The starting design is an 80-residue minibinder that lays two helices and an N-terminal loop against its target, a PadR N-terminal domain-containing transcription regulator. Every structure and outcome here comes from a model's prediction, not from an experiment.

Target sequence: MVQRQLSSDLLRGHVDTMILKLLQSGDKYGYEISKLIYTNSNEQYEIKEATMYSSLKRLEKDGCIISYWGDATQGGRRKYYKITPIGEDTYTQNKNDWEQAKRILERLL

Starting design: SSDFELRTSEELEDLFKDLMEYLQDLEKDAKEDGAENDPYVKHLIRTLKSLLKAIFSILSNRLGGGIPQELVDFYNKQFN

Predicted complex (target, then binder):
Amino acid sequence: MVQRQLSSDLLRGHVDTMILKLLQSGDKYGYEISKLIYTNSNEQYEIKEATMYSSLKRLEKDGCIISYWGDATQGGRRKYYKITPIGEDTYTQNKNDWEQAKRILERLL
Amino acid sequence: SSDFELRTSEELEDLFKDLMEYLQDLEKDAKEDGAENDPYVKHLIRTLKSLLKAIFSILSNRLGGGIPQELVDFYNKQFN
């Protein structure tokens, strides 16, 4: 059986919400975010770097996250991302929209 | 390492603009914080530049002179 990777277009539409969800549990840098998306998807979704950085920039422009440099410790500095109150509200709205979309599609598919 | 060929030109333009702005902010922040020589920062800058070049190559082949001027100006300033 050829396992087609689940449509990247379908999953890419939710990357902003995936990142916001991850940041709810604590501030993270880019590698952690990509690693967690991979592990939490049971290794079924490997986010591309361009998609991740594009999402991070869009979220920052929209005020949903901020960034800061971590302390210079082992291995140098990392750029960390932190969810804002706007980001928390956006996550909740997006999650509710997804739950409604899921119910609609379950009736029509 | 990416599926840029599968995306529409409009999607690539949006992606380019996001990465362009990310790179501009990253370079500004690194300079202000004295982190320009940090290996992680240098790797990230190199990665972003590589992605921008790849996207621009595809846009150039598809659109020629139809690429938004903001993107052309940034690309030329950054790489030419």

The binder mostly rests on one target helix. Its F4, L15, L19 and L51 gather around target A50, while L19, Y22, L44 and L48 cover target Y53. Acidic D18, E21 and D25 on binder helix 1 pair with the target's basic patch of K57, R58 and K61. Farther along, binder L26, D33 and V41 meet W69 on a target strand, and binder D38 and Y40 reach the target loop carrying R77 and R78. Each design below edits the running best, initially this starting binder.

The predicted effect of S2Q on binding, judged against the start, is an improvement. Serine at this spot in the binder's N-terminal loop has no lasting contact, whereas glutamine hydrogen bonds to the backbone of target A50. The backbone of binder S1 also gains a hydrogen bond to target K48. The longer polar side chain probably helps tether the terminus, and S2Q is carried forward.

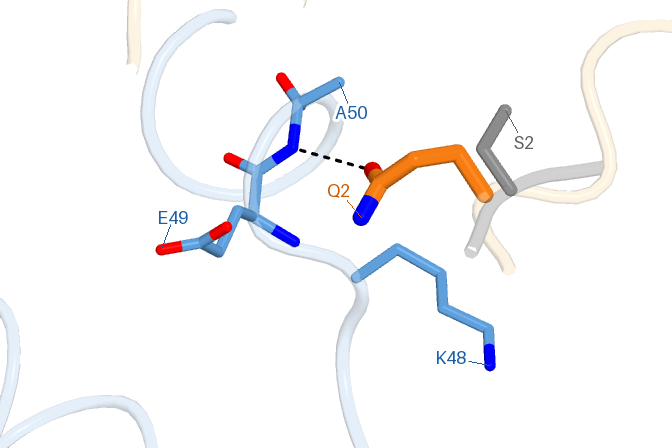
S2Q beside target K48, E49 and A50, with the old side chain in gray, the new one in orange and target residues in blue. The close-ups each come from a single predicted structure, whose polar contacts are dashed; the description keeps to bonds found in a majority of the models.

Q2S+Y40D is predicted to be strongly unfavorable for binding. Returning to serine removes both new hydrogen bonds. In binder helix 2, Y40 lies against target W69 and G76 through K79, while aspartate only grazes the loop. Binder D29 gains a salt bridge to target K79, but binder D3 ends up near the like-charged target D9. Both edits give up contacts, so either may contribute, and neither is kept.

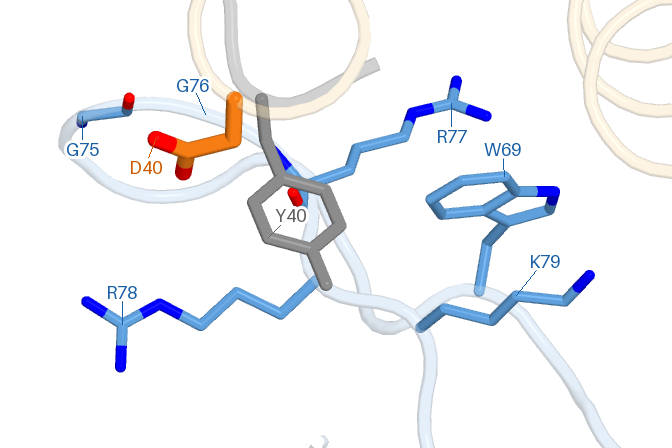
Y40D with target W69 and G75 through K79.

Per the model, D3E+Y22F probably impairs recognition of the target severely. Binder D3, in the N-terminal loop, only brushes target Q5 and K48, and glutamate finds no regular partner. Y22 in helix 1 sits against target Y53 and K57 and hydrogen bonds to Y81. The variant docks differently, with F22 against target G30, E49, M52 and Y53. The contacts don't show which edit moves the binder, and both are dropped.

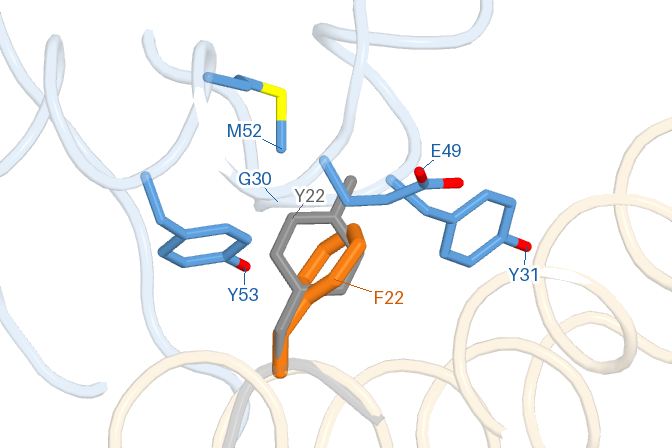
Y22F near target G30, Y31, E49, M52 and Y53, with the old binder laid onto the new pose.

The binder bearing L51F outperforms the running best in the prediction. This helix 2 position touches target E49 and A50 both before and after. Alanine's small side chain leaves room for a bulky neighbor, so the ring plausibly covers that surface more fully. Elsewhere, binder D3 gains a salt bridge to target K48 and binder L19 loses contact with target A50. L51F joins S2Q in the running best.

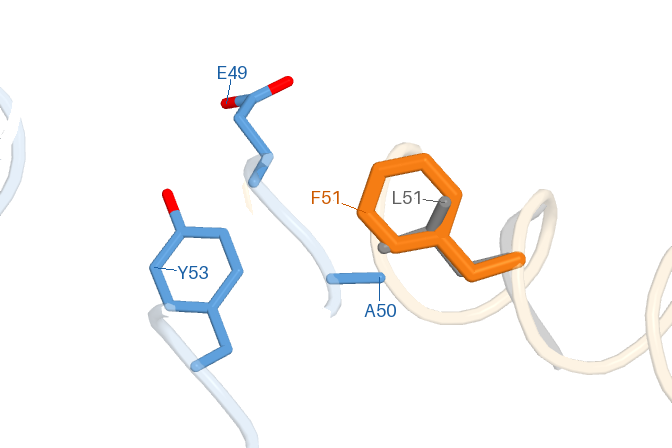
L51F with target E49, A50 and Y53.

Y22F+L44I makes a much worse binder by the model's estimate. Binder Y22 and L44 normally hold target Y53 from helices 1 and 2. Here the binder shifts to another surface, where F22 meets target I66, K82, T84 and P85, and I44 also meets I66. Altering two neighbors of the same ring may destabilize the original arrangement, though neither edit can be singled out. The running best stands.

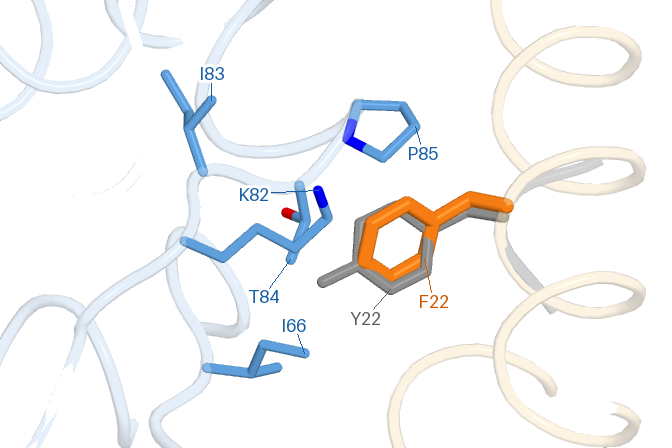
Y22F near target I66 and K82 through P85, with the old binder laid onto the new pose.

The computed effect of D38L on binding is a large reduction. D38, in the loop between the binder's first two helices, rests on target G76 and hydrogen bonds to the backbone of R77. With leucine, the model cannot place the binder reliably. A leucine side chain cannot accept that hydrogen bond, which suggests that this polar anchor matters. D38 stays.

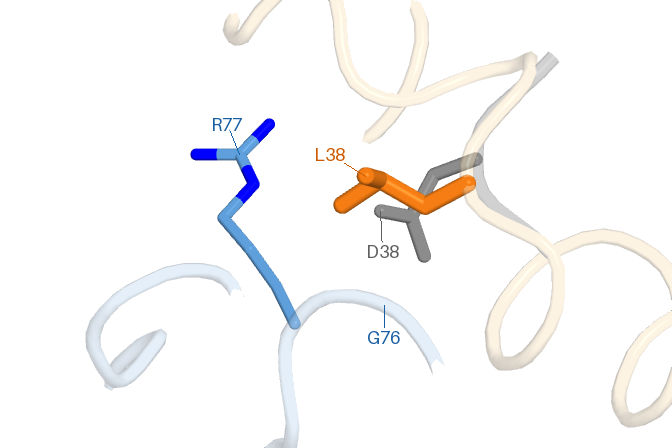
D38L beside target G76 and R77, with the variant laid onto the earlier design's pose.

A35G+P39K has essentially no predicted effect on binding. In the binder's connecting loop, glycine skims target R77 just as alanine does. At the start of helix 2, proline lightly touches target G75 and G76, and lysine makes fuller contact with G75. That small gain brings no evident benefit, and the pair is not kept.

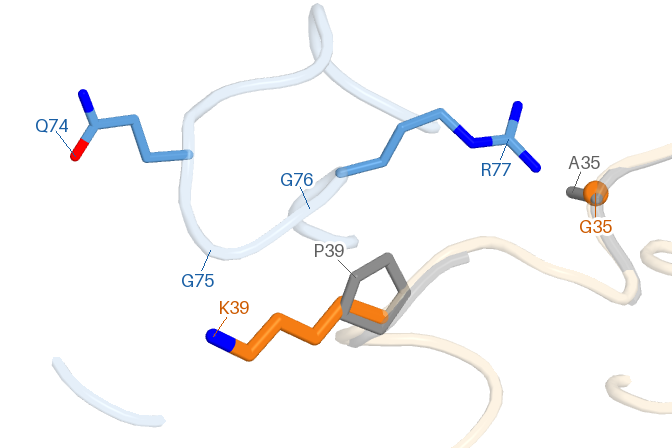
P39K and A35G with target Q74, G75, G76 and R77.

According to the model, Y22L+P39E probably does serious harm to recognition of the target. No reliable docking emerges, so there are no new contacts to read. Leucine lacks the flat ring that binder Y22 sets against target Y53 and K57, which is one plausible cause. Replacing the lightly engaged binder P39 with an acid could also contribute. Both edits are discarded.

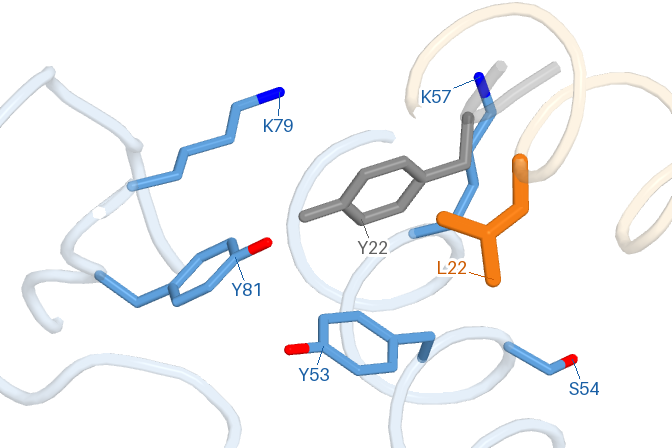
Y22L with target Y53, S54, K57, K79 and Y81.

The binder bearing Y40Q is predicted to perform like the running best. Binder Y40 contacts target W69, G76, R77 and R78 and shares a backbone hydrogen bond with G75, whereas glutamine keeps only the contacts with G76 and R77. The ring therefore seems dispensable, and its loss alone is unlikely to explain the earlier Q2S+Y40D result. With nothing gained, Y40 remains.

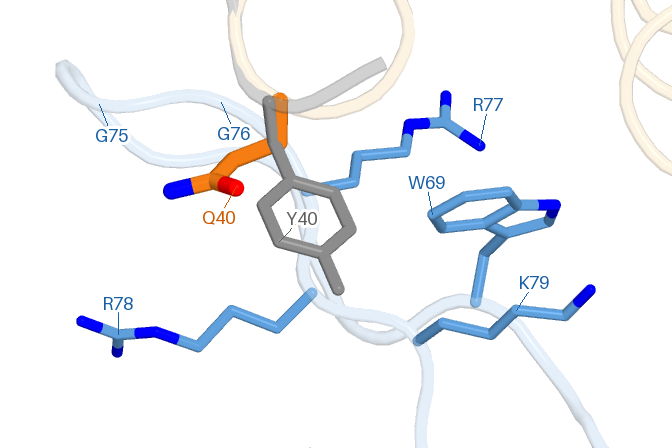
Y40Q with target W69 and G75 through K79.

L26Y+A35L gives a better predicted binder. On helix 1, leucine reaches only target W69, while tyrosine spans W69 and K79. In the connecting loop, leucine replaces alanine's glancing touch on target R77 with packing against both R77 and W69. Binder D29 also gains contact with target W69 and a salt bridge to K79, and binder L19 returns to target A50, although binder Y40 lets go of target W69 and R77. Larger side chains probably enclose the tryptophan and the neighboring lysine and arginine stems more completely. The edits arrive together, so the credit goes to the pair, and both are carried forward.

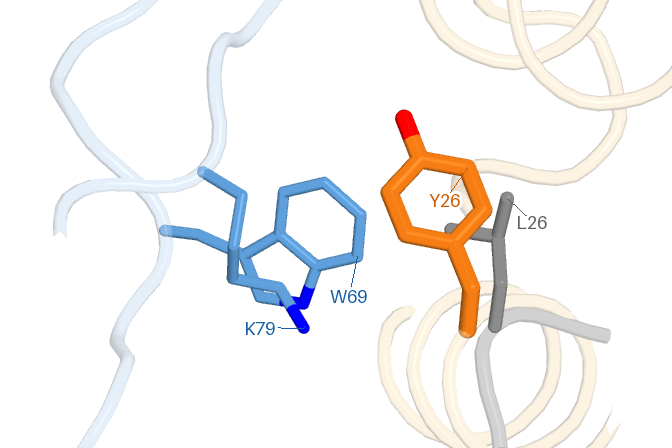
L26Y with target W69 and K79.

Judged against this new running best, the modelled effect of L35F is neutral. Phenylalanine lies against the same target residues as leucine, W69 and R77. Leucine apparently supplies all the useful nonpolar surface at this loop position, and it stays.

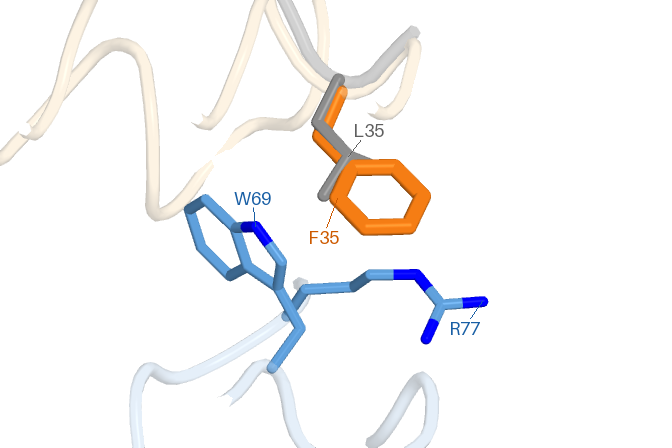
L35F with target W69 and R77.

Q2F+L35D comes out as highly unfavorable for predicted binding, and the model finds no dependable placement. Phenylalanine cannot make the side-chain hydrogen bonds that binder Q2 now forms with the backbone of target E49 and A50. Aspartate puts a charge where binder L35 covers target W69 and R77, and the nearby arginine evidently does not rescue the design. Either mismatch could be responsible, and neither edit is retained.

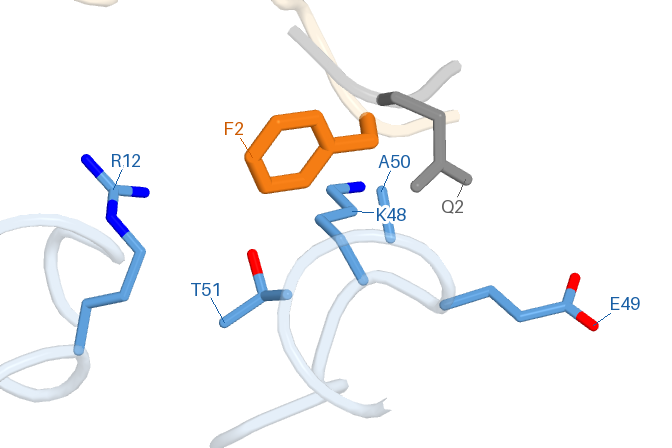
Q2F near target R12 and K48 through T51, with the variant laid onto the earlier design's pose.

Per the model, R7L+D29N probably impairs recognition by a wide margin. R7, in the binder's N-terminal loop, hydrogen bonds to target T51 and lies against target R12 despite their shared charge. D29 on helix 1 touches target W69 and pairs with K79. The edits remove the chemistry behind both the hydrogen bond and the salt bridge, which may be why the variant has no convincing docked position. The running best is unchanged.

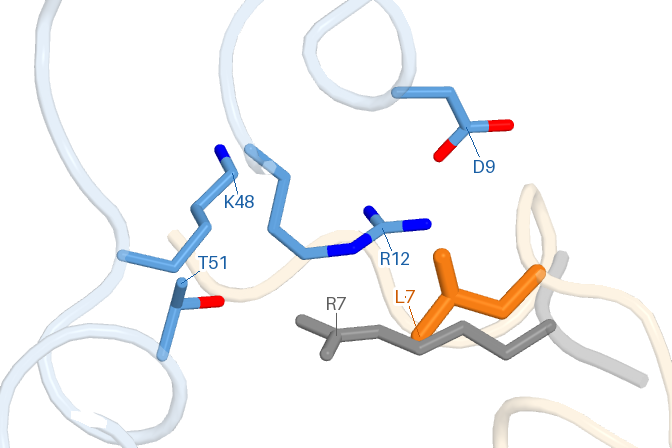
R7L with target D9, R12, K48 and T51.

The binder bearing P39S performs about like the running best in the model. Serine, like proline, only skims target G75 and G76. Together with the neutral design containing P39K, this suggests that the position contributes little to the interface. P39 is left in place.

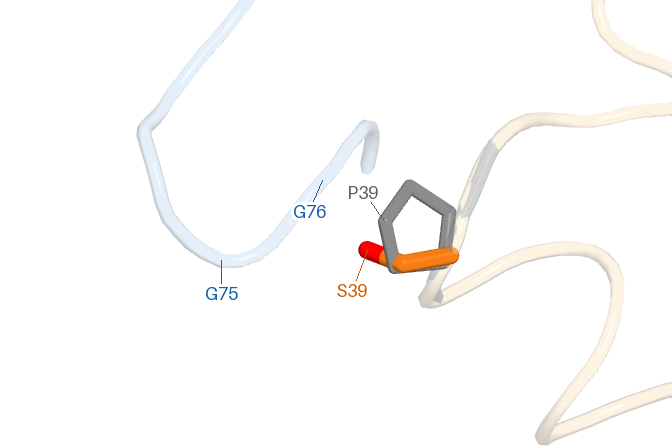
P39S with target G75 and G76.

Q2D brings no real change in predicted binding. Of glutamine's hydrogen bonds to the backbone of target E49 and A50, aspartate keeps the one to E49, and it also nestles against K48 and A50. Binder D3 switches its salt bridge from target K48 to target R12. Either polar side chain seems able to secure the terminus, and Q2 stays.

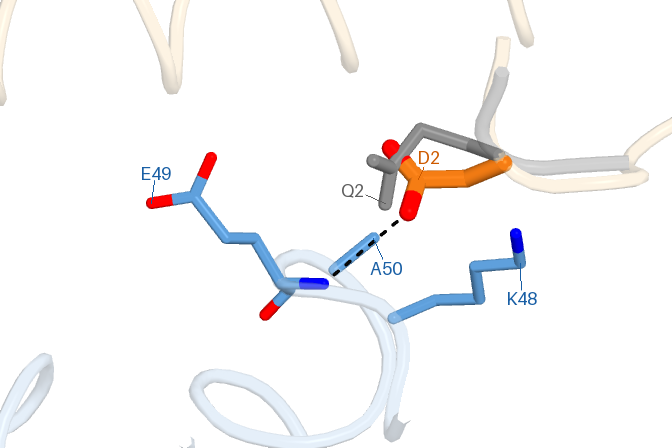
Q2D with target K48, E49 and A50.

The expected effect of Y22F alone on binding is neutral. Phenylalanine loses the hydrogen bond to target Y81 but holds its place against Y53 and K57. Meanwhile, binder Y40 gains contacts with target G75 and R77 and a hydrogen bond to R78. The hydroxyl thus looks optional here. The earlier losses with Y22F may reflect its partner edits, the combinations, or a background that lacked L26Y+A35L. The running best keeps Y22.

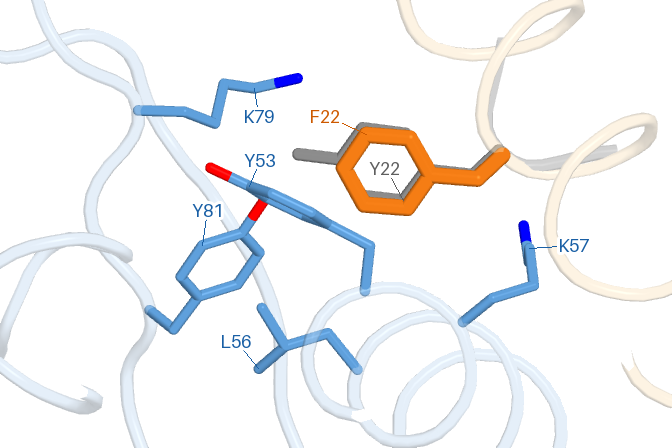
Y22F with target Y53, L56, K57, K79 and Y81.

R7E+Y26I is computed to be very unfavorable for binding. Glutamate replaces arginine's like-charge contact with salt bridges to target R12 and K48, and binder E11 also pairs with target R12, though close to the acidic target D9. However, the hydrogen bond to target T51 disappears, as do the links from binder S1 and D3 to target K48. On helix 1, isoleucine keeps target K79 but loses W69. The losses at one or both sites apparently outweigh the new salt bridges, so neither edit is kept.

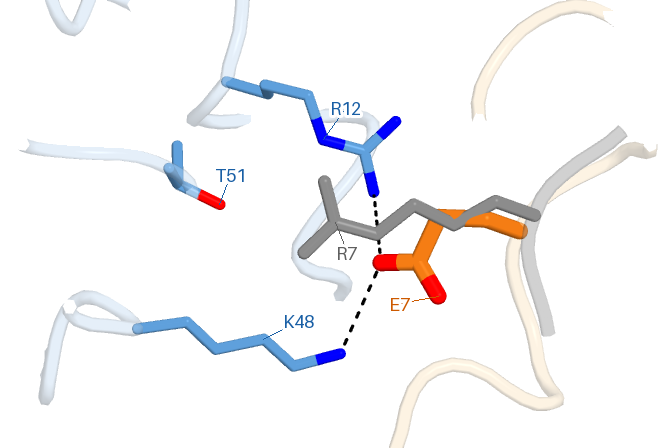
R7E with target R12, K48 and T51.

In the model, D33Y probably leaves recognition of the target intact. Aspartate on binder helix 1 both touches target W69 and hydrogen bonds to it. Tyrosine keeps only the packing, but binder D29 picks up a hydrogen bond to the same tryptophan, which may compensate. D33 is retained.

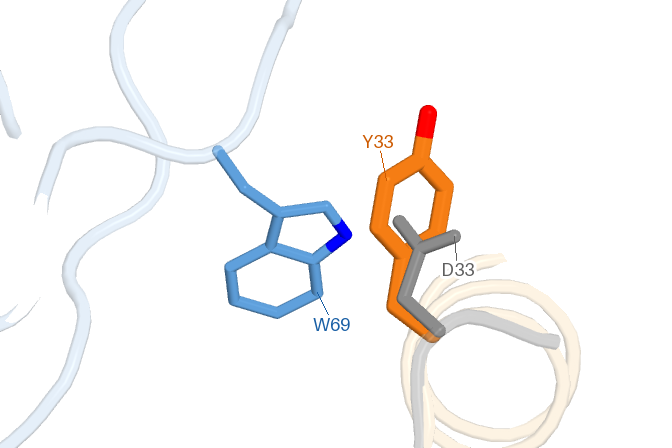
D33Y with target W69.

The binder bearing D18Q is predicted to fall far below the running best. D18 on helix 1 sits against target S54, hydrogen bonds to it and forms a salt bridge with R58. With glutamine, the model no longer settles on a trustworthy complex. Glutamine can still form hydrogen bonds, so the negative charge, the shorter reach or both are probably what count. D18 stays.

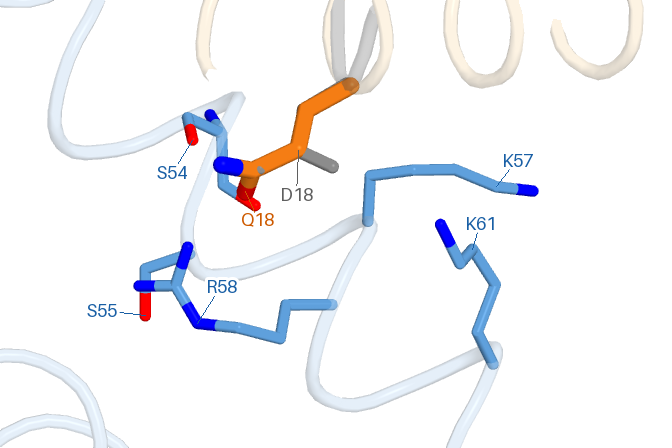
D18Q near target S54, S55, K57, R58 and K61, with the variant laid onto the earlier design's pose.

The best design overall is S2Q+L26Y+A35L+L51F. It is predicted to bind far better than the start, and the model is confident in its interface.

Final sequence: SQDFELRTSEELEDLFKDLMEYLQDYEKDAKEDGLENDPYVKHLIRTLKSFLKAIFSILSNRLGGGIPQELVDFYNKQFN

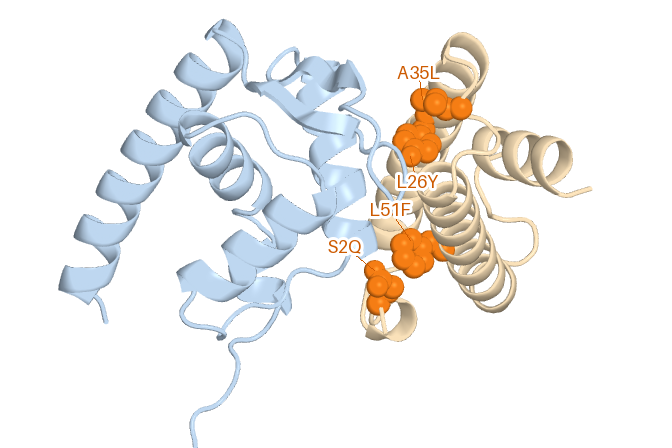
The whole final complex, with the target in pale blue, the binder in pale orange and the side chains that differ from the start as orange spheres.

Against this target, the predictions favor generous nonpolar coverage of two patches. On the helix bearing target A50 and Y53, binder F4, L15, L19, L44 and L48 provide the base, and phenylalanine does better than leucine at binder position 51. Position 22 appears to suit an aromatic ring, with the hydroxyl optional in the final background. Around target W69, the favored pairing is tyrosine at binder position 26 with a large hydrophobic residue at 35, where leucine and phenylalanine do about equally well.

The predictions also favor specific polar anchors around those patches. The clearest are binder D18, facing target S54 and R58, and binder D38, facing the backbone of target R77. Binder position 2 benefits from a side chain that can hydrogen bond to the target backbone around E49 and A50, as glutamine and aspartate do. Binder E21, D25 and D29 complement the target's lysines, though none is tested alone. There is more freedom at binder positions 33, 39 and 40, where D33Y, P39S and Y40Q are each tolerated.

The single edits the predictions warn against are D18Q and D38L. Evidence from paired edits also argues for caution about replacing binder R7, putting aspartate at binder position 35 or 40, or disturbing several contacts around target Y53 at once. An added salt bridge is no assurance of better predicted binding when the design gives up packing and hydrogen bonds along the way.